# Substitutions in a minibinder against a Vibrio papain fold toxin domain

The starting design was a helical minibinder of 69 residues, directed at a papain fold toxin domain-containing protein from Vibrio parahaemolyticus. All structures and binding outcomes here were computed by a model, and none was measured.

Target sequence, possibly one domain of the protein: MVTPSEIAAKYKNRECSICVQALCESFSGTVLKIDIQDITPAKWRHIMHVSLSPNNSISTTGLHYAFLINGTVYDNLHPSGVSRKEWSSNFLFLSANGSEERITDIHISEMAIDVFLSEKNA

Starting binder sequence: SPEDEAEDQAMIEGLEEILADAIAKEMGEAMKRKIRPNIEFLRKGGATADQRELIRDVMEMFRGILEAN

Folding the sequences together gives this model.
């Protein structure tokens, strides 16, 4: 029997979508989506992870996905699982003037698996 | 390798130019705090091709922000 951690551990930085697709194939849960596309220009749509250095950019599209199972969040960057509060506290982006901005609940949405898969297959 | 060291030095010089421009434009400390560790990382040597690509992406982001300011 495979675990969510074993699946998530197979994926590298910037592979969040295929990580979540693989998790969806084996587990029930909710997809979490970080989205900063509406509030950042295309050139500045990097999402960054606070604990990675110096290579802390984990997305260039302004989107990041993770999978919530029974209160634990798994993604390619947190394969052992973390709480949602801890997960969301790990991300930031740069505003147009170069200021650090934290990802908070206003940037995060929940998606059903079929909505996520539909979005990735469009 | 000598080729890797030359590429790393060119990237360091690019990041130093970005940092100097950020200082001249009086950009906030957050941007400068993110530039400096990339310089230090490259100076240590041993970056992989994947790590260099991530740094190039971030350099492009910094240049875009500076061009808008």

The binder met the target mainly through its second and third helices. Helix 2 and the loop before it ran from the target's Asn97, Gly98 and Glu100 across to its Pro54. Helix 3 laid Met61 and Ile65 against a largely hydrophobic target patch of Trp44, His46, Met48 and Leu94, with salt bridges to the target's Arg14 and Lys43 on either side. The binder's last residue, Asn69, hydrogen-bonded to the backbone of target Ala96.

Each variant was made from, and compared with, the best design up to that point, called the parent sequence.

## p.Ala30Val

Ala30, in binder helix 2, rested against the target's Glu100. The predicted effect of p.Ala30Val on binding was neutral, and the parent sequence was kept. Valine touched the same glutamate, while binder Lys34 lost contact with target Leu94. The extra methyl groups apparently found no new partner.

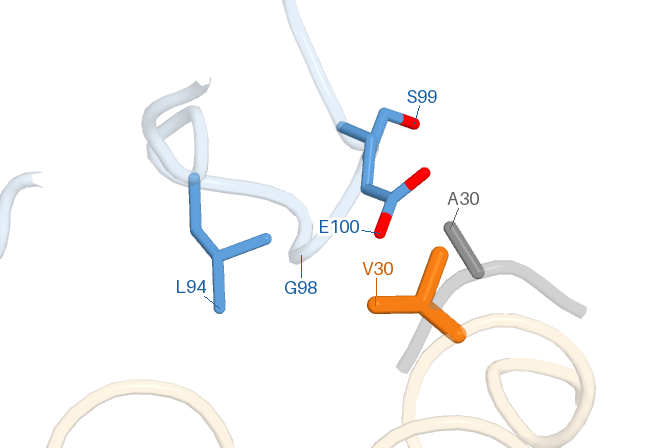
Binder p.Ala30Val near target Leu94, Gly98, Ser99 and Glu100, with the old side chain gray, the new one orange and target residues blue. Only one of the repeated predictions is pictured each time, with dashes for its possible hydrogen bonds; the text goes by what most predictions agree on, which may be fewer bonds.

## p.Asp57Glu

Asp57, in binder helix 3, formed a salt bridge with target Arg14 and touched Thr60. Predicted binding for this variant came out level with the parent sequence, which stayed. Glutamate preserves the negative charge on a longer side chain, which may explain the tolerance, but the pose was too uncertain to confirm the bridge.

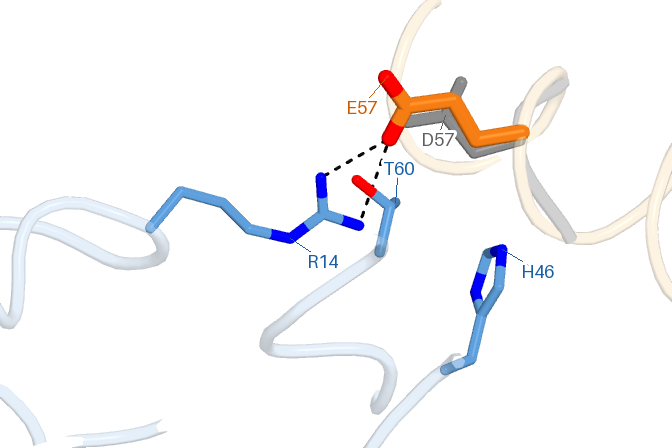
Binder p.Asp57Glu with target Arg14, His46 and Thr60.

## p.Met31Thr + p.Phe41Asp

In binder helix 2, Met31 lay against target Gly98 and Phe41 against Pro54. In terms of predicted binding, the pair made the binder inferior to the parent sequence and was dropped. The variant could not be placed reliably. Both changes traded a large nonpolar side chain for a small polar one, plausibly giving up packing, though their effects could not be separated.

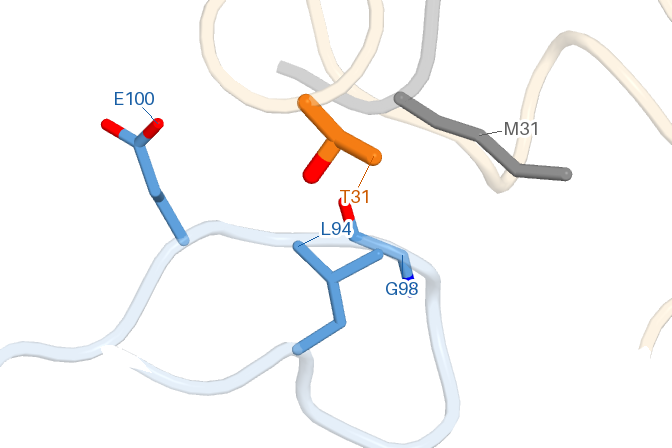
Binder p.Met31Thr laid onto the earlier pose, with target Leu94, Gly98 and Glu100.

## p.Phe41Val + p.Gln51His + p.Ile55Met

Binder Phe41 covered target Pro54, while Gln51 and Ile55 in helix 3 only grazed target Asn55. The model suggested that these changes left affinity lower than before, so they were discarded. No dependable pose emerged. Valine offers a proline ring less surface than phenylalanine does, but either of the other changes could have contributed.

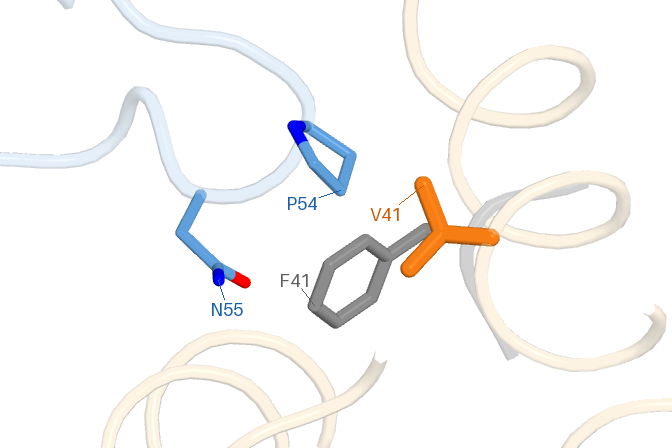
Binder p.Phe41Val laid onto the earlier pose, with target Pro54 and Asn55.

## p.Met27Leu + p.Asp57Glu + p.Ala68Glu

Binder Met27, in the loop before helix 2, touched target Asn97. Asp57 paired with target Arg14 and touched Thr60, and Ala68, late in helix 3, met target Trp44. In silico, this variant's affinity was on par with the parent sequence, which remained. Its pose was unresolved, so the contacts could not show how the new charge near the tryptophan was accommodated.

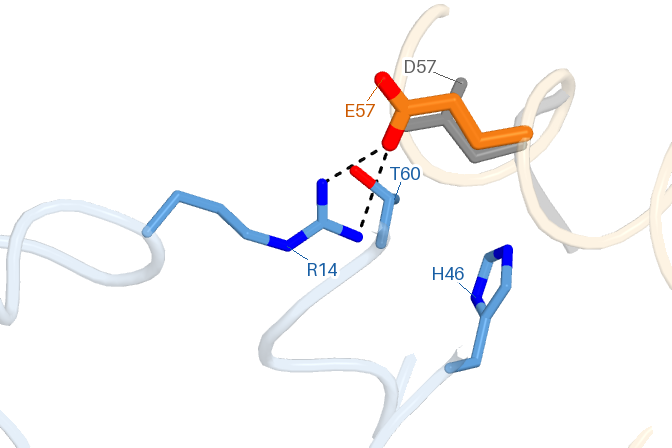
Binder p.Asp57Glu in the triple variant, with target Arg14, His46 and Thr60.

## p.Arg33His

Arg33, in binder helix 2, made a salt bridge with target Glu100. The computed effect of p.Arg33His on binding was neutral, and it was not retained. The shorter, mostly uncharged histidine made no lasting target contact. The bridge therefore seemed to contribute little, as is common for ion pairs that compete with water.

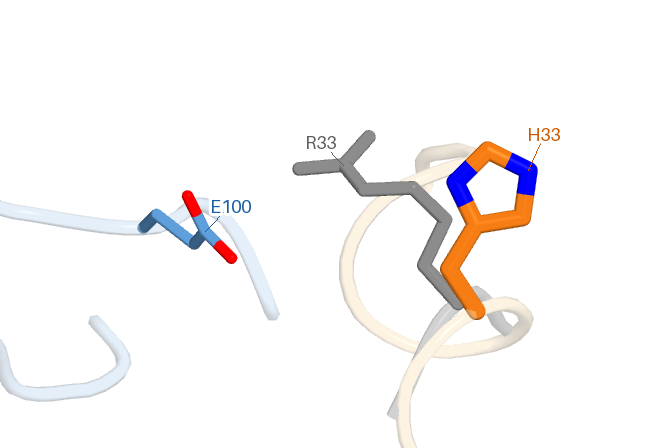
Binder p.Arg33His with target Glu100.

## p.Met27Leu

Here the binder's Met27, which leaned on target Asn97, was changed alone. Modelled binding showed parity with the parent sequence, so methionine stayed. Leucine kept the contact, suggesting that either medium-sized nonpolar side chain could serve.

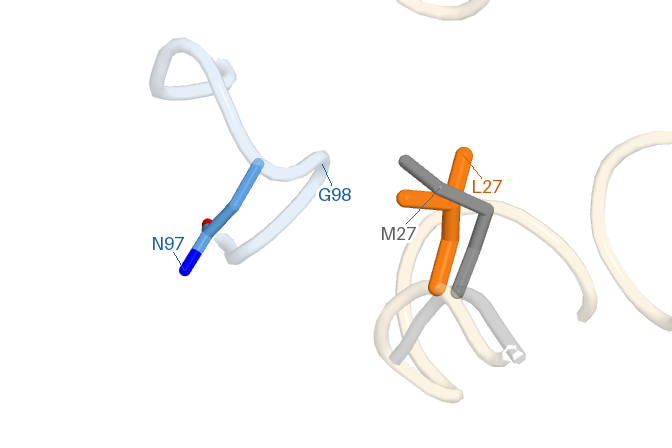
Binder p.Met27Leu with target Asn97 and Gly98.

## p.Phe41Met + p.Ala68Leu

Binder Phe41 sat against target Pro54, and Ala68 against target Trp44. For predicted binding, these changes put the binder on par with the parent sequence, and neither was adopted. The placement was uncertain. Methionine may have preserved enough nonpolar bulk at position 41, unlike aspartate or valine, although every one of those substitutions came with other changes.

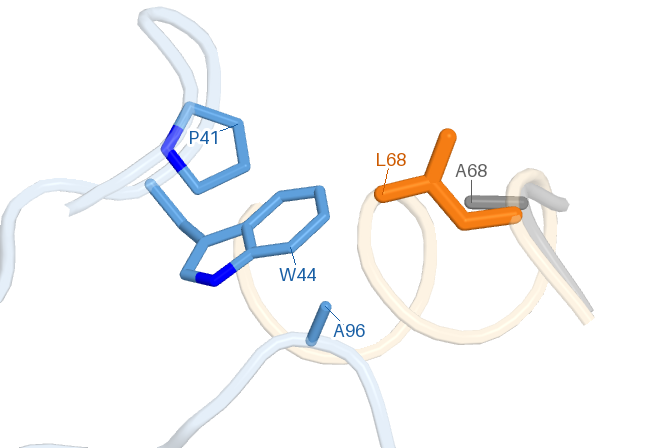
Binder p.Ala68Leu with target Pro41, Trp44 and Ala96.

## p.Gln51Arg

Gln51, early in binder helix 3, just brushed target Asn55. The model suggested that p.Gln51Arg lowered affinity, and the change was dropped. With no reliable pose, contacts could not explain the loss. A long, positively charged side chain may fit poorly beside this target loop.

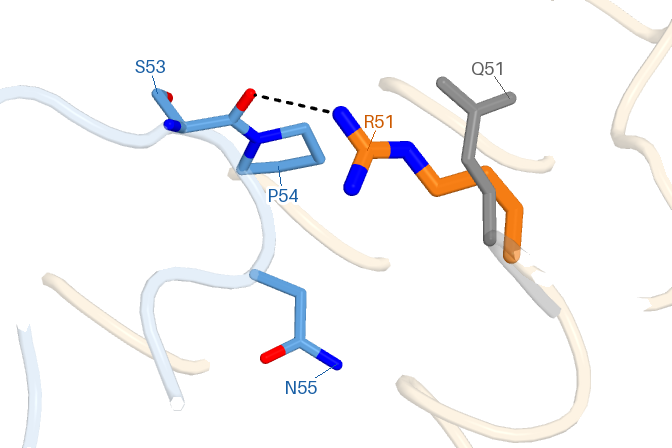
Binder p.Gln51Arg with target Ser53, Pro54 and Asn55.

## p.Ile65Met

Ile65, in binder helix 3, lay against target Trp44 and Leu94. In silico, the variant's affinity improved greatly, and it became the parent sequence.

Methionine kept both contacts and also reached target Ala96. Elsewhere, binder Gly28 gained a backbone-to-backbone hydrogen bond with target Asn97, and binder Pro37 met target Pro54. Binder Lys34 lost its salt bridge to Glu100, and Met61 its contact with Leu94. The longer, unbranched side chain may have let the whole binder settle differently, so the benefit need not have been purely local.

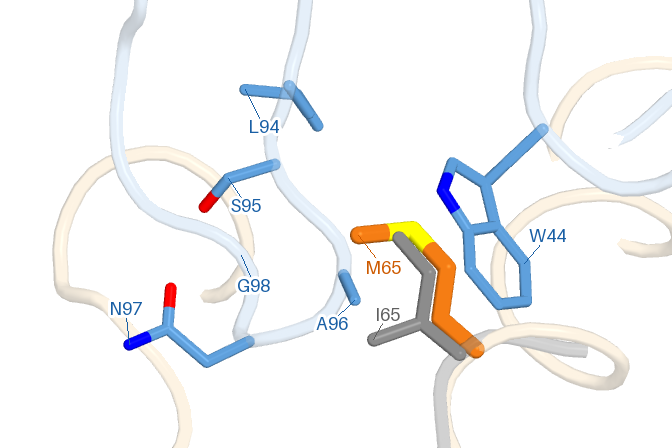
Binder p.Ile65Met with target Trp44 and the stretch from Leu94 to Gly98.

## p.Gly28Leu + p.Glu60Tyr + p.Phe62Ile

Binder Gly28 made the backbone hydrogen bond to target Asn97. In helix 3, Glu60 had no persistent target contact and Phe62 only skimmed target Leu94. The predicted effect of the three changes was strongly detrimental, and they were discarded. The complex could not be modelled with confidence. Leucine might have crowded the close backbone approach, or removing Phe62 might have disturbed the binder's own packing, but no change was isolated.

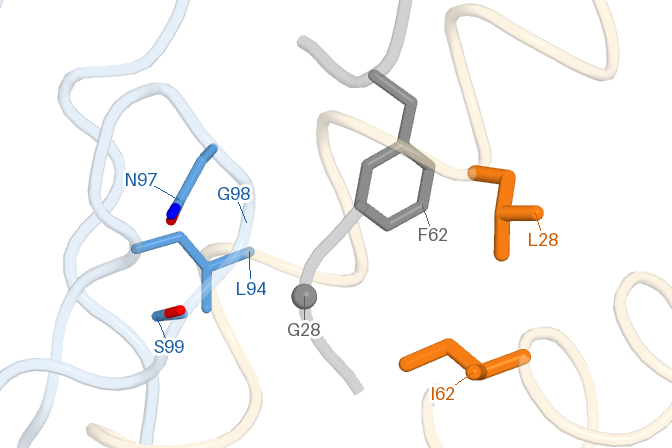
Binder p.Gly28Leu and p.Phe62Ile laid onto the earlier pose, with target Leu94, Asn97, Gly98 and Ser99.

## p.Pro37Lys + p.Leu54Asn

Binder Pro37, in helix 2, touched target Pro54. Binder Leu54, in helix 3, lay against target Arg14 and Asn55, with a backbone hydrogen bond to the latter. Predicted binding showed a gain over the parent sequence, and both changes were carried forward.

Lys37 had no steady partner on the target. Asn54 stayed against target Asn55 and hydrogen-bonded to the backbone of Ser57. Binder Glu67 formed a salt bridge with target Lys43, while binder Asn38 lost its packing against Pro54. An amide plausibly suited this polar loop better than leucine, and removing a proline may have steadied helix 2. Neither change could be credited alone.

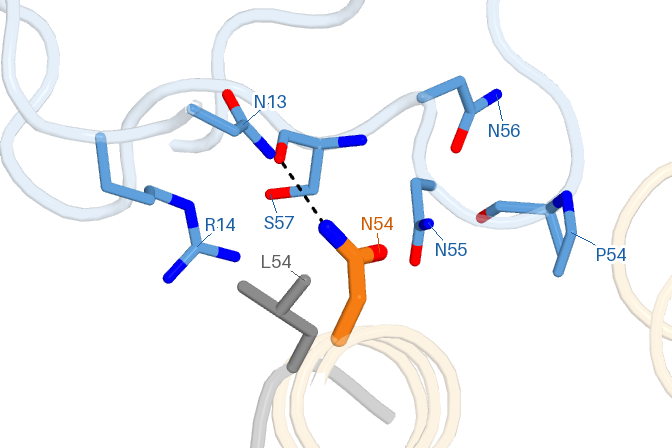
Binder p.Leu54Asn with target Asn13, Arg14 and the loop from Pro54 to Ser57.

## p.Gln51Glu

Binder Gln51 now rested against target Asn55. In terms of modelled binding, p.Gln51Glu left the binder level with the parent sequence and was not kept. Glutamate made only glancing contact with target Pro54 and Asn55. Unlike arginine earlier, an acid of glutamine's size was tolerated, suggesting that the amide itself mattered little.

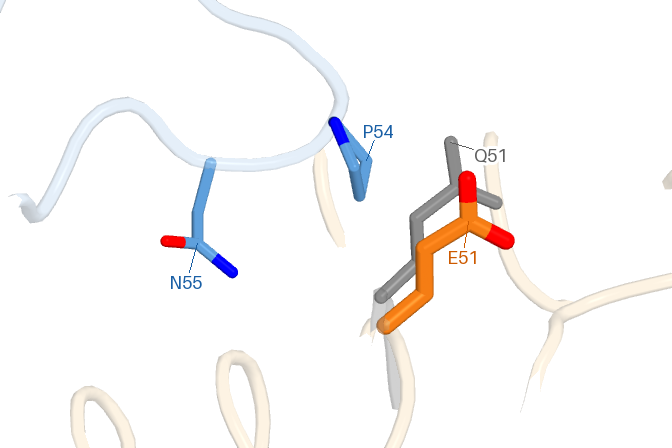
Binder p.Gln51Glu with target Pro54 and Asn55.

## p.Lys34Leu

Lys34, in binder helix 2, lay against target Met48 and Leu94, without its original salt bridge. The model suggested that p.Lys34Leu left affinity higher than before, and the variant became the parent sequence. Leucine touched only Leu94, so added contacts did not explain the gain. More likely, it avoided the cost of holding an unpaired charge near hydrophobic residues.

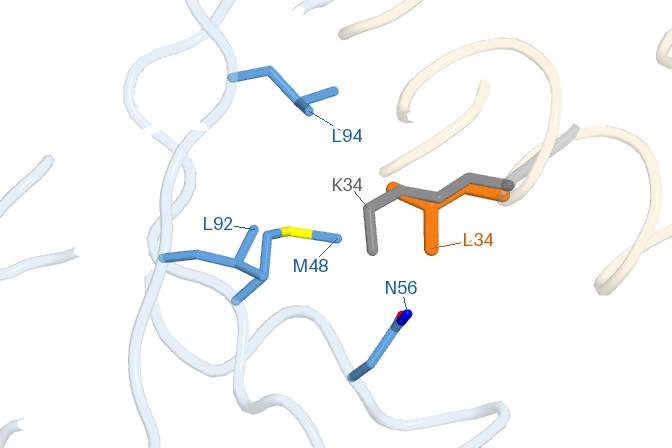
Binder p.Lys34Leu with target Met48, Asn56, Leu92 and Leu94.

## p.Ile55Met

Ile55, in binder helix 3, now sat against target Pro54. In silico, the variant's affinity matched that of the parent sequence, so isoleucine stayed. Methionine held the same contact, while binder Leu34 lost touch with target Leu94. Either nonpolar side chain seemed adequate beside the proline.

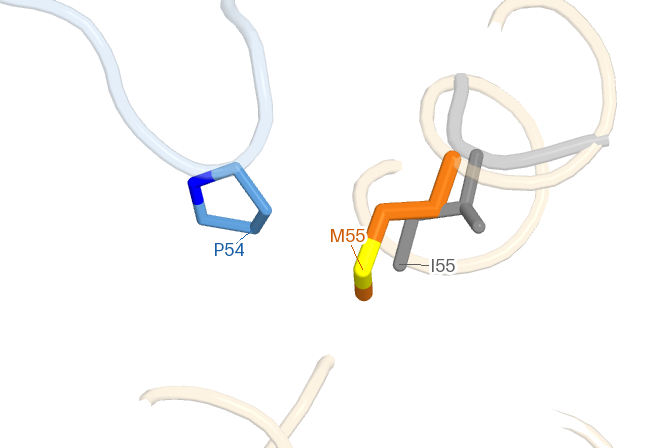
Binder p.Ile55Met with target Pro54.

## p.Gly28Ala + p.Gly64Phe

Binder Gly28 hydrogen-bonded to the backbone of target Asn97, and Gly64, in helix 3, scarcely reached target Trp44. The predicted effect of the pair on binding was neutral, and the parent sequence stood.

Ala28 preserved the hydrogen bond and touched target Asn97, Gly98 and Ser99, while Phe64 met target Lys43. However, binder Arg33 lost its bridge to Glu100 and Leu34 its contact with Leu94. Gains and losses may have cancelled.

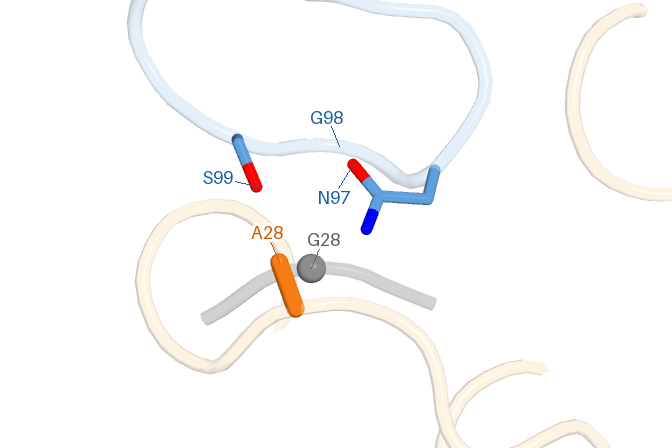
Binder p.Gly28Ala with target Asn97, Gly98 and Ser99.

## p.Gln51Asp + p.Met65Ile

Binder Gln51 lay against target Pro54, and Met65 against target Trp44 and Leu94. Computed binding for this variant showed parity with the parent sequence, which was kept.

Asp51 only brushed target Pro54 and Asn55. Ile65 held both hydrophobic contacts, and binder Met31 gained one with Leu94. Undoing the earlier large gain thus had no evident cost. Methionine's advantage may have depended on the earlier sequence, or Asp51 may have masked a loss.

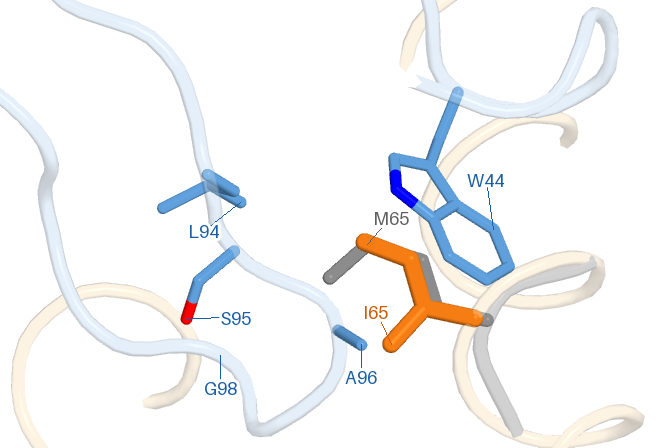
Binder p.Met65Ile with target Trp44, Leu94, Ser95, Ala96 and Gly98.

## p.Ala24Glu + p.Asn38Ala + p.Gly64Phe

Ala24, in binder helix 1, had no steady target contact. Asn38 in helix 2 grazed target Pro54, and Gly64 in helix 3 grazed target Trp44. In terms of predicted binding, these changes made the binder superior to the parent sequence, and all were kept.

Neither Glu24 nor Ala38 engaged the target consistently, whereas Phe64 lay against both Lys43 and Trp44. Its ring could cover the tryptophan and the lysine's aliphatic stem, and alanine favors a helix more than asparagine does. Since Phe64 had also appeared in a neutral variant, the gain could be assigned only to the combination.

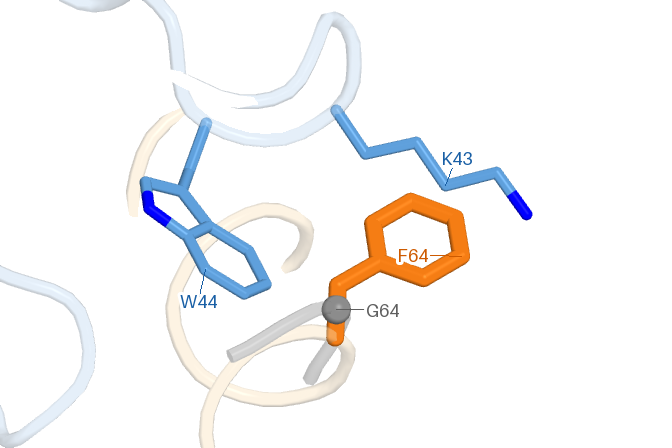
Binder p.Gly64Phe with target Lys43 and Trp44.

## The final design and what the target wants

The best design carried p.Ala24Glu + p.Lys34Leu + p.Pro37Lys + p.Asn38Ala + p.Leu54Asn + p.Gly64Phe + p.Ile65Met. It was predicted to bind far better than the starting design, and its interface was modelled with confidence.

Final binder sequence: SPEDEAEDQAMIEGLEEILADAIEKEMGEAMKRLIRKAIEFLRKGGATADQRENIRDVMEMFRFMLEAN

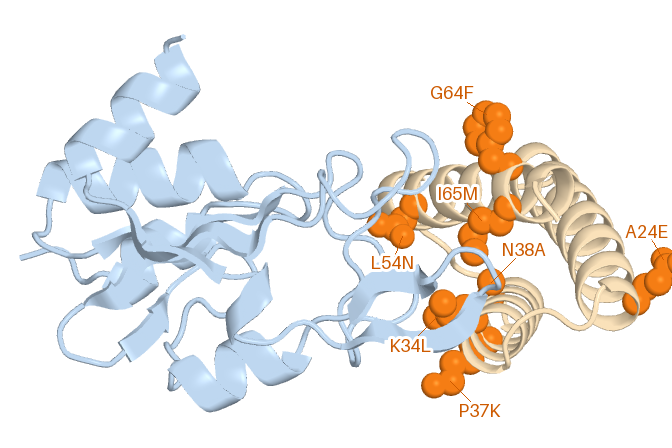
The final complex, with the target pale blue, the binder pale orange and side chains that differ from the start as orange spheres.

The predictions favored a nonpolar helix face over the target's Trp44, His46 and Leu94, supplied by binder Met61, Phe64, Met65 and Ala68. Methionine at 65 gave the largest predicted gain, although isoleucine was tolerated in a later combination. Leucine was preferred to an unpaired lysine at binder position 34, even though it kept no steady target contact in the final model.

At the target's Asn97 and Gly98, the favored design made backbone hydrogen bonds through binder Gly28 and Met31, with glycine or alanine appearing acceptable at 28. Target Pro54 was covered by binder Phe41, Gln51 and Ile55, while the polar loop beyond it accepted a hydrogen bond from binder Asn54 to the Ser57 backbone. An acid at binder position 57 complemented target Arg14, whereas the bridge from binder Arg33 to Glu100 seemed dispensable.

The predictions argued against arginine at binder position 51. Less firmly, because these changes came only in groups, they discouraged small side chains at 31 and 41 and the combination of Leu28, Tyr60 and Ile62.